# Antibody Fv variants against a DinB family protein

A glutamate on a loop just beyond the end of a helix was the most distinctive residue of this site on a DinB family protein from Bacteroidota. The site also included a second glutamate and a patch of helical leucines. All structures and binding effects described here were predicted by computation, and none was measured at the bench.

Target sequence: MKRLLLFLATGIVLSVNAVAQQPVNWTESDRAHLLAELTRSRDELTRETKGLSEKQWNFRDSSQSWSINQVIEHLSIWELLFQREISQALVGGPQPALQQKQQPDSVKLRFLLEEQPHITTEYTKPFTFSMPMGINTGENNTQWFLKMRNESLSYLLTTGEDLRAYYLKEGRGSIHQIYISIYGHTDRHLRQIRKIKANLQYPK

Starting Fv: VH: QVQLQESGPGLVKPSETLSLTCTVSGFSMSDYSLHWVRQAPGKGLEWLGVIIGSGLTFYNTPFTSRLTISVDTSKNQFSLKLSSVTAADTAVYYCARRGSDRTFHWGQGTLVTVSS VL: EIVLTQSPDFQSVTPKEKVTITCRASQSVFSHLHWYQQKPDQSPKLLIKHATTLQSGIPSRFSGSGSGTDFTLTINSLEAEDAATYYCQQTLGGPFTFGQGTKLEIK

Modelled complex:
């Protein structure tokens, strides 16, 4: 009822008060959108990594560039880091004051997609340990990525929480926007993988 | 008016596959999660699993090996298949939509009896 | 998995009396708990959502309270049509779970 606005009941008397705000800011459409993008980026990554040979996994076009294996290692580490951020934001409880300061979803995604691969930014600065160490195979790194992504999908599919109400800190965006960061980060690195494969020296 | 209606055979033989369809109206299946819940005679409610319009699913742990939930958005239908049934699977089966307020809108339920 | 335990399992009550049913969660579900009424051969009917909010169309004699792990459904001045089984449900996350039910009968 509700609503309207209005007048509700009486309606109208429009006794709109602080408690007459919208019920849940994170909608079923928001849920469906995140599930679709996280599934799409997962499936695209799986397609790009399927059947790669050892030479293909480890090809680098320069000593300054990552191999596909190093890109996947980096992605798998960040899946875990994002999950930690989400968990910490949930523990902190809803923060209405920060909700009113939130940047639009499209702005958050555009910022993430414009970052250079593996460079340190204000968002990634505290996580330098996410630089790839090269200690695992591409296949194992992919399995770890899939495990983490599938946990995120399962949580999103069922959660009752209002994911636009929770924040890690001012300026970080809501949990909904952290999930945008997850698929945006994957998409940026998908472009990187495709560029590696398009190199004329890439093993066939 | 949100409506969900279960349909399918009321009797299934042991070891066979239980198959039900839920036909929905009054909402877009692409915007909501769709659920199956069952209730054995004289017993409580047991959540089975969920699907969204894209086909992504999550199943309750005891059913992961036997349960398949699927959706056909062009027909406004989603379905349940439960393989290798026994008498313990005799129950009223409900389909449901999860609303924007996080609560369920339930179908009427259909009894499925597993018997020789 | 979040287990919901209701109390009592069964209660026989006199009309016009106050009835209290409890639901305890094995871990906090915050306010993501709902109460349903189910009569024989019918689907569950939502009474209270989000622990305390009365669903539209439900008589004001029903109320809900609690948060976290301990929740209560109260029926003030029981009426004959309230004879039914009552379930709590959590929707914090999957798998979604229900209490085992509380059956109310009228003396």
């Amino acid at each position: 009822m509700k609503r309207l606005l209005l007048f509700l009941a009486t309606g109208i008397v429009l006794s709109v008060n602080a408690v007459a705000q919208q019920p849940v800011n994170w909608t079923e459409s928001d849920r469906a959108h995140l599930l679709a993008e996280l599934t799409r980026s997962r499936d695209e990554l799986t397609r790009e990594t399927k059947g790669l040979s050892e030479k293909q996994w480890n090809f680098r076009d320069s000593s300054q560039s990552w191999s596909i294996n190093q890109v996947i290692e980096h992605l798998s580490i960040w899946e875990l880091l994002f999950q930690r951020e989400i968990s910490q934001a949930l523990v902190g409880g809803p923060q209405p004051a920060l909700q009113q300061k939130q940047q639009p979803d499209s702005v958050k995604l555009r910022f993430l997609l414009e970052e250079q691969p593996h460079i340190t930014t204000e968002y990634t600065k505290p996580f330098t340990f996410s630089m790839p160490m090269g200690i695992n195979t591409g296949e194992n790194n992919t399995q770890w990525f899939l495990k983490m992504r599938n946990e995120s999908l399962s949580y999103l599919l069922t959660t009752g929480e209002d994911l636009r109400a929770y924040y890690l800190k001012e300026g970080r965006g809501s949990i909904h926007q952290i999930y945008i960061s997850i698929y945006g980060h994957t998409d940026r690195h998908l472009r990187q993988i495709r560029k590696i494969k398009a190199n004329l020296q890439y093993p066939k | 008016q949100v409506q969900l209606q279960e349909s399918g055979p009321g009797l299934v033989k042991p070891s066979e596959t239980l198959s039900l369809t839920c036909t929905v109206s009054g909402f877009s299946m692409s915007d909501y999660s769709l659920h199956w819940v069952r209730q054995a005679p004289g017993k409580g409610l047991e959540w089975l699993g969920v699907i969204i319009g894209s086909g992504l699913t999550f199943y309750n742990t005891p059913f992961t090996s036997r349960l398949t939930i699927s959706v056909d958005t062009s027909k406004n239908q989603f379905s349940l298949k439960l393989s290798s049934v026994t008498a313990a699977d005799t129950a009223v089966y409900y389909c449901a939509r999860r609303g924007s307020d996080r609560t369920f809108h339930w179908g009427q339920g259909t009894l499925v009896t597993v018997s020789s | 998995e979040i287990v919901l335990t209701q109390s009592p399992d069964f209660q026989s009550v006199t009309p016009k009396e106050k009835v209290t049913i409890t639901c305890r969660a094995s871990q906090s579900v915050f306010s993501h708990l709902h109460w349903y009424q189910q009569k024989p051969d019918q689907s569950p009917k939502l009474l209270i959502k989000h622990a305390t909010t009365l669903q539209s169309g439900i008589p004001s004699r029903f109320s809900g309270s609690g948060s976290g792990t301990d929740f209560t459904l109260t029926i003030n001045s029981l009426e004959a049509e309230d004879a039914a089984t009552y379930y709590c449900q959590q929707t914090l996350g999957g798998p979604f779970t229900f209490g085992q039910g509380t059956k109310l009968e009228i003396k």

Numbering is sequential along each chain and follows no antibody scheme. Binder residues are marked VH or VL.

In the starting model, VH V50, I52 and L56 of CDR-H2 covered target L35, L153 and L157, with VH F58 alongside. VH R98 and R102 of CDR-H3 hydrogen-bonded to the target backbone, and VH R102 paired with target E28. VL H32 and L92 met the loop at target G160 and E161. This design was the first baseline, and each variant was built on and compared with the baseline of its time.

## VL H32N + G94L

VL H32N + G94L was predicted to be severely damaging. In the baseline, VL H32 lay against target G160 and E161 and hydrogen-bonded to the latter, while the backbone of VL G94 bonded to target T158. The variant could not be placed reliably on the target, so no contacts explained the loss and neither mutation could be singled out. The baseline was unchanged.

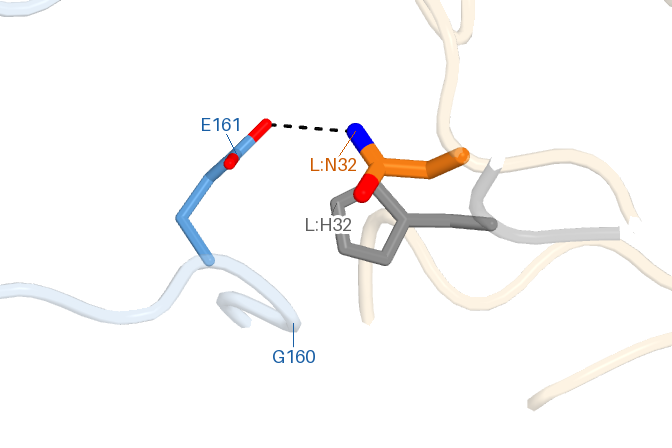
VL H32N is shown near target G160 and E161, with the old side chain gray, the new one orange and target residues blue. These views use one predicted model apiece and draw its polar contacts as dashes; the discussion ignores those that don't recur across predictions.

## VL F30K

With VL F30K, predicted affinity was much higher. The CDR-L1 phenylalanine had only grazed target E161. Lysine rested against that glutamate, formed a salt bridge with it and hydrogen-bonded to target Y166. A flexible, positive side chain apparently suited this acidic, polar edge far better than an aromatic ring. The variant became the baseline.

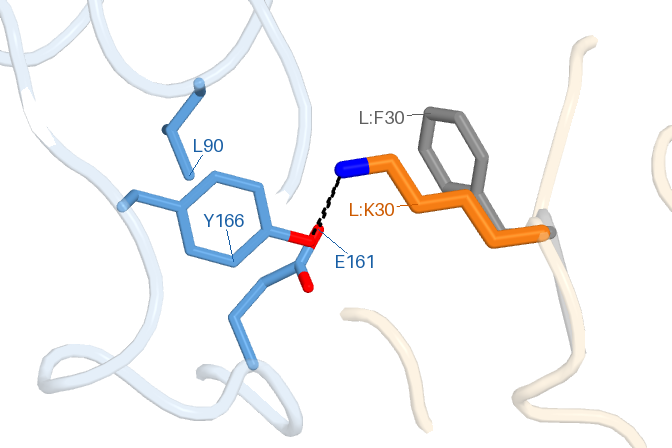
VL F30K is shown with target L90, E161 and Y166.

## VH L56W + F58R

VH L56W + F58R came out behind in the prediction and was dropped. VH L56 had covered target L35, L153 and L157, whereas tryptophan lay against target T39. Arginine kept the phenylalanine's contacts with target L157 and T158 and added hydrogen bonds to target S154 and T158.

Elsewhere, VH Y32 left target E28, VH V50 left target L157, and VL T91 lost its backbone bond to target G160. The larger side chains may have shifted the Fv, at a cost the new hydrogen bonds did not repay.

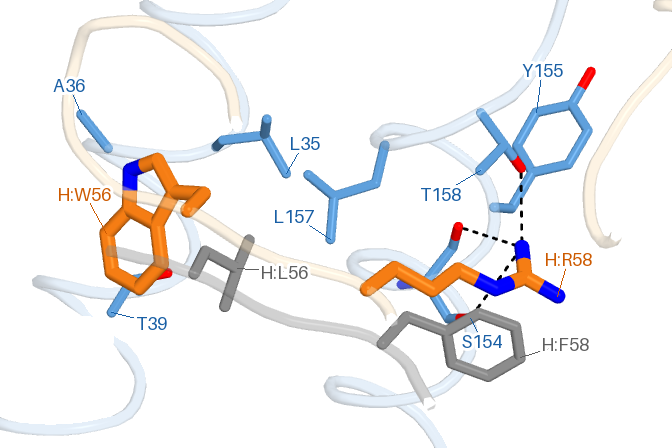
VH L56W + F58R is shown with target L35, T39, S154, L157 and T158.

## VL L92Y

Predicted affinity was lower for VL L92Y, so leucine stayed. Both CDR-L3 residues made a backbone-to-backbone hydrogen bond with target G160 and leaned on target E161. The only loss was elsewhere, between VH V50 and target L157, and the local contacts did not explain the result.

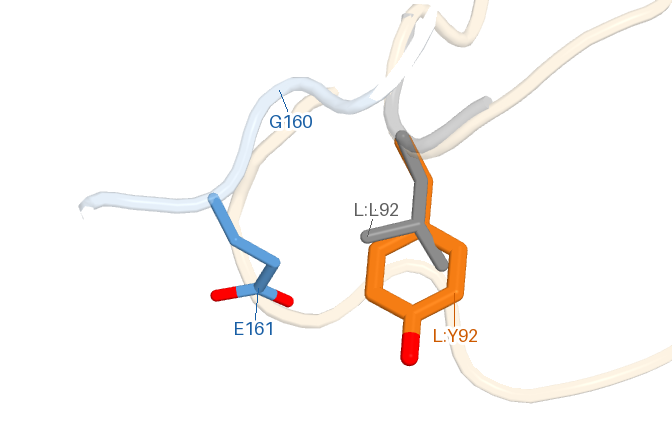
VL L92Y is shown beside target G160 and E161, with the old binder overlaid on the new pose.

## VH S100D + VL T91V

VH S100D + VL T91V was predicted to be advantageous, and both mutations entered the baseline. VH S100 had made only glancing contact with target V24 and E28. Aspartate settled against target T27 and hydrogen-bonded to the backbone of target E28, which also gained a salt bridge from VH R98. Aspartate often suits the exposed backbone amides at the start of a helix, a plausible reason for the gain.

VL V91 gave up the threonine's backbone bond to target G160, and VL H32 also lost its contact with that glycine. Neither mutation was tried alone, so the credit belonged to the pair.

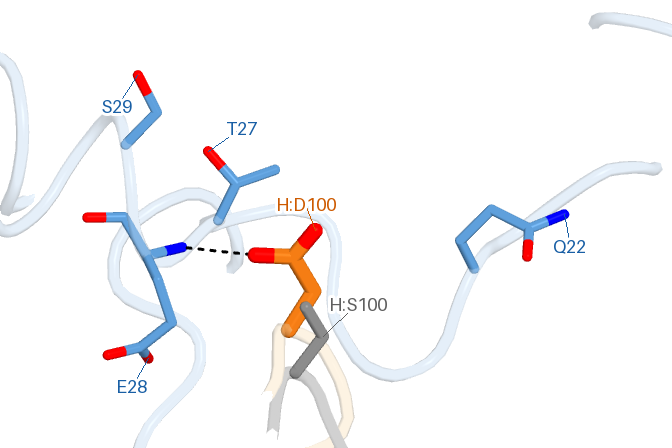
VH S100D is shown with target Q22, T27, E28 and S29.

## VH L56I + VL F96M

The prediction put VH L56I + VL F96M level with the baseline, which was retained. Isoleucine kept target L35 but lost L153 and L157, and methionine did not maintain the phenylalanine's contact with target T158. VH R98 lost its bond to the target T158 backbone and moved against target R31, while VL V91 gained a backbone bond to target G160. The gains and losses may have cancelled.

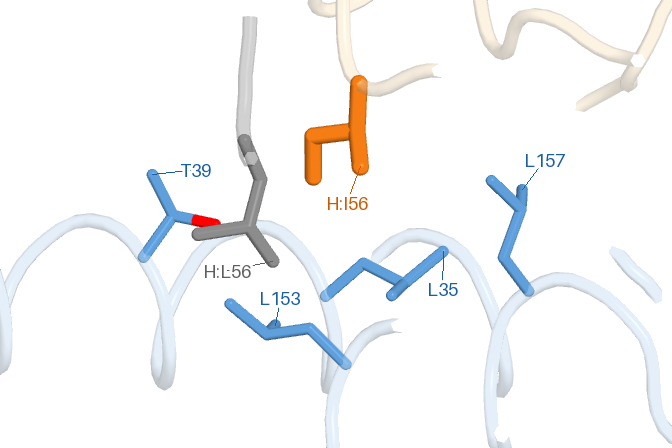
VH L56I is shown with target L35, T39, L153 and L157.

## VH R102P + VL G93Y

VH R102P + VL G93Y was predicted to be damaging and was not kept. VH R102 had bonded to the backbone of target W26, G160 and E161 and formed a salt bridge with target E28. Proline made no lasting contact, nor did the tyrosine that replaced the peripheral VL G93.

VL H32 also lost target E161 and VH F58 lost target S154, although VL L92 gained contact with target G160. Proline restricts the backbone and may have distorted CDR-H3, but the tyrosine could have contributed.

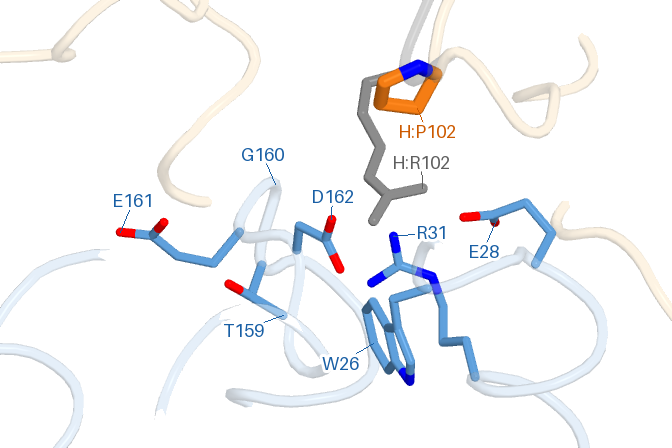
VH R102P is shown with target W26, E28, R31, G160 and E161.

## VH D100S + R102P

VH D100S + R102P came out far behind in the prediction, leaving the baseline in place. Serine kept the hydrogen bond to the target E28 backbone but lost the contact with target T27. Proline again lacked the arginine's polar network and only skimmed target V24 and G160. The steeper fall than with VH R102P + VL G93Y suggested that VH D100 was useful, though the two variants also differed at VL 93.

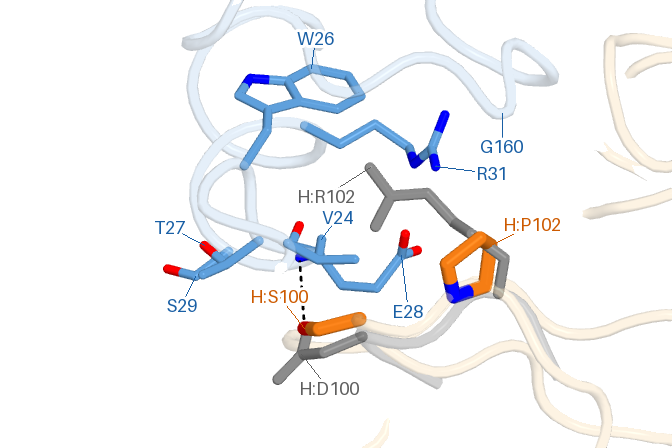
VH D100S + R102P is shown with target V24, W26, T27, E28 and G160.

## VH D31K + G99Y

Predicted affinity was essentially unchanged by VH D31K + G99Y, and neither mutation was carried forward. The charge reversal in CDR-H1 traded contact with target S29 for contact with target A32. Tyrosine at VH 99, like glycine, scarcely reached target E28. Both positions seemed peripheral enough to accept quite different chemistry.

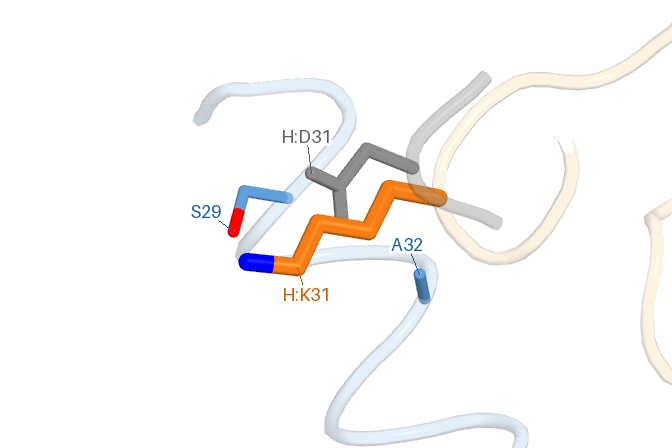
VH D31K is shown with target S29 and A32.

## VL G94Q

VL G94Q lowered predicted affinity and was set aside. Glutamine preserved the glycine's backbone bond to target T158, lay against that residue, and added hydrogen bonds to target S154 and T158. However, VH F58 lost its contacts with those same residues, and the salt bridge between VH R98 and target E28 disappeared. The new side chain probably competed for surface that the phenyl ring already occupied.

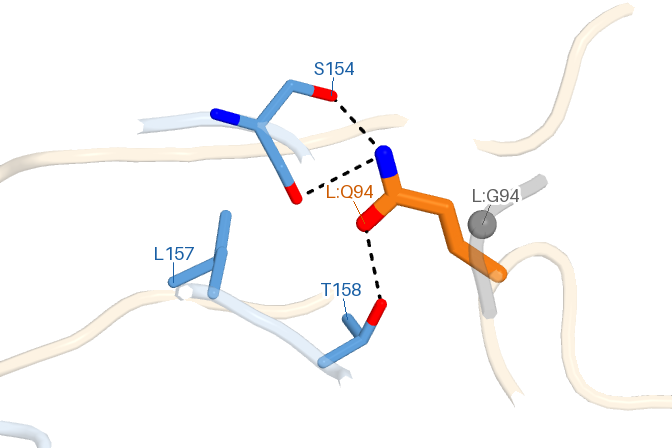
VL G94Q is shown with target S154, L157 and T158.

## VL K30R + F96L

VL K30R + F96L was predicted to be tolerated, without displacing the baseline. Arginine fitted less closely against target E161 than lysine had, but kept the salt bridge and the hydrogen bond to target Y166. This suggested that the polar interactions were what mattered at VL 30.

Leucine at VL 96 only brushed target T158, where phenylalanine had rested. VH R98 again exchanged its target T158 backbone bond for contact with target R31, and VL V91 bonded to the target G160 backbone.

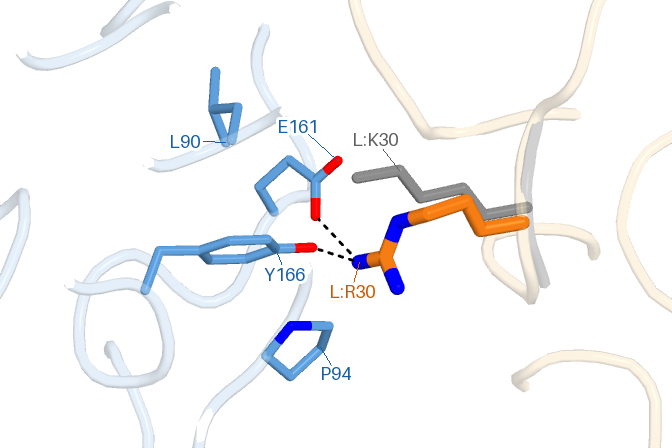
VL K30R is shown with target L90, P94, E161 and Y166.

## VH I52S + L56V

VH I52S + L56V came out ahead in the prediction and became the baseline. VH I52 had contacted target A32, L35 and L157, whereas serine hardly reached the leucines. Valine at VH 56 still covered target L35, L153 and L157. VH R98 gained contact with target R31, and both it and VL G94 lost hydrogen bonds to target T158.

The contacts did not readily explain the gain. Smaller side chains may have let CDR-H2 sit more comfortably against the helices, but neither mutation was isolated.

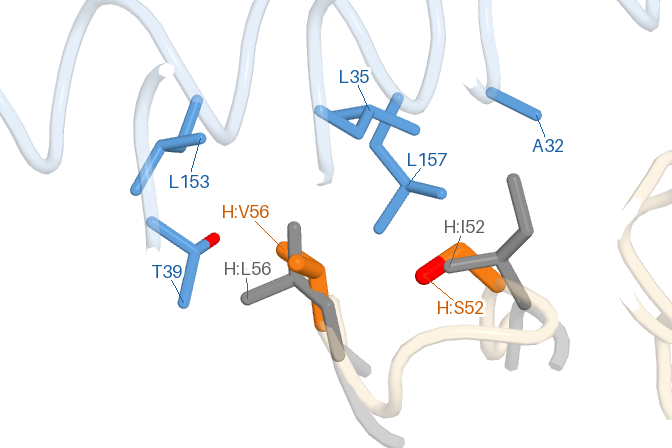
VH I52S + L56V is shown with target A32, L35, L153 and L157.

## VH F58L

VH F58L was neutral in the prediction, and phenylalanine stayed. The ring had lain against target S154 and T158, which leucine touched only lightly. VH V56 lost target L157, and VH R98 lost target E28. In possible compensation, VH R98 and VL G94 recovered their hydrogen bonds to target T158, and VL H32 returned to target G160.

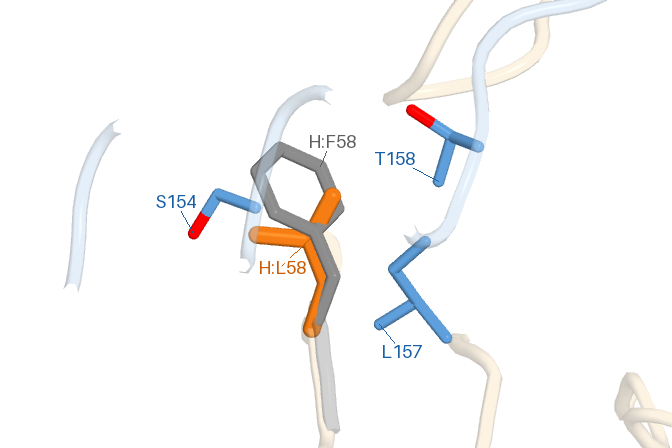
VH F58L is shown with target S154, L157 and T158.

## VH S33H + F58N

For VH S33H + F58N, predicted affinity was lower, and the baseline held. Histidine pressed against target R31, A32, L35 and L157, where serine had made little contact. Asparagine kept the contact with target T158 and replaced the ring's contact with target S154 by a hydrogen bond. VL G94 regained its bond to target T158.

VH R98, however, lost target R31 and E28, including the salt bridge. Histidine may have crowded it out, or the loss of hydrophobic surface at VH 58 may have been costly.

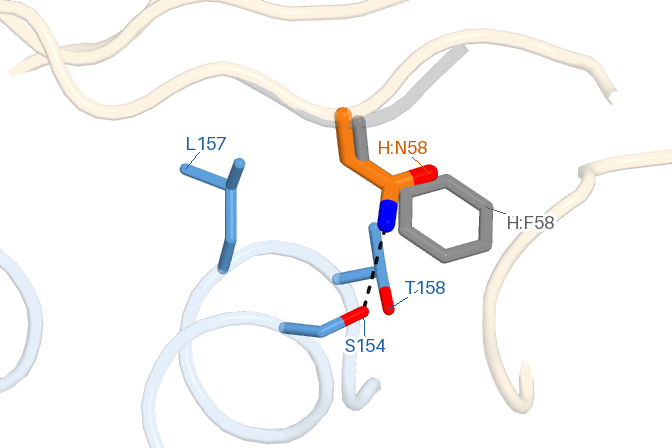
VH F58N is shown with target S154, L157 and T158.

## VH G99D + VL F96P

VH G99D + VL F96P left predicted affinity about the same and was not adopted. Aspartate, like glycine, stayed at the fringe of target E28. Proline gave up the phenylalanine's contact with target T158, and VL K30 sat less snugly against target E161 while keeping its salt bridge. The ring at VL 96 again appeared dispensable.

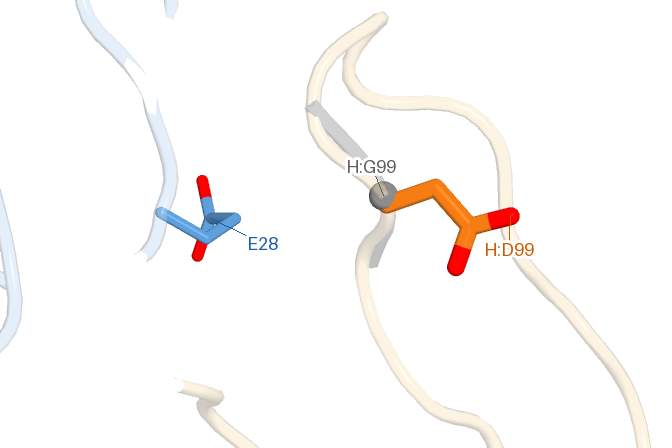
VH G99D is shown with target E28.

## VH R102L + VL G93N

VH R102L + VL G93N was predicted to be tolerated, with no gain over the baseline. Leucine gave up the arginine's backbone hydrogen bonds and its salt bridge to target E28, and simply rested on target G160. Asparagine at VL 93 remained as marginal to target T158 as glycine had been.

The arginine had also sat near the positive target R31, so relief of that repulsion may have offset the lost bonds. The result suggested that the damage in the VH R102P variants involved more than the removal of arginine.

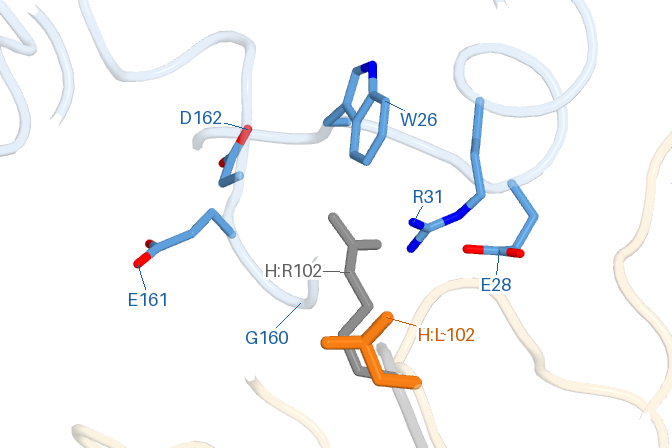
VH R102L is shown with target W26, E28, R31, G160 and E161.

## The final design

The best design was the baseline established by VH I52S + L56V, which also carried VH S100D, VL F30K and VL T91V. Its predicted affinity was much higher than that of the starting Fv, and its interface was modelled with confidence.

Final Fv: VH: QVQLQESGPGLVKPSETLSLTCTVSGFSMSDYSLHWVRQAPGKGLEWLGVISGSGVTFYNTPFTSRLTISVDTSKNQFSLKLSSVTAADTAVYYCARRGDDRTFHWGQGTLVTVSS VL: EIVLTQSPDFQSVTPKEKVTITCRASQSVKSHLHWYQQKPDQSPKLLIKHATTLQSGIPSRFSGSGSGTDFTLTINSLEAEDAATYYCQQVLGGPFTFGQGTKLEIK

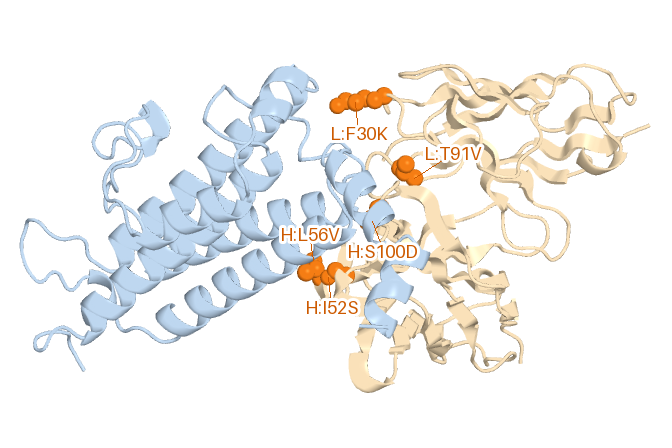
The whole final complex is shown with the target pale blue, the binder pale orange and the side chains that differ from the start as orange spheres.

## What this target wants from a binder

The predictions most clearly favored a positive side chain at VL 30, lysine or arginine, reaching target E161 and Y166. VL H32 and L92 held the same target loop through side-chain and backbone hydrogen bonds. Near target T27 and E28, the favored arrangement was aspartate at VH 100, introduced together with VL V91, and a salt bridge from VH R98.

Over target L35, L153 and L157, the predictions favored compact aliphatic residues at VH 50 and 56, with valine at VH 56 best when paired with serine at VH 52. Beside target S154 and T158, they favored phenylalanine or leucine at VH 58 and glycine at VL 94. VH 102 accepted arginine or leucine, and VH 31, VH 99 and VL 96 were permissive.

The predictions disfavored tyrosine at VL 92 and glutamine at VL 94, each on its own. They also disfavored VL H32N + G94L and the pairs containing proline at VH 102, tryptophan at VH 56 or a polar residue at VH 58. Overall, they favored new polar contacts at underused edges of the site over new contacts that displaced a neighbor.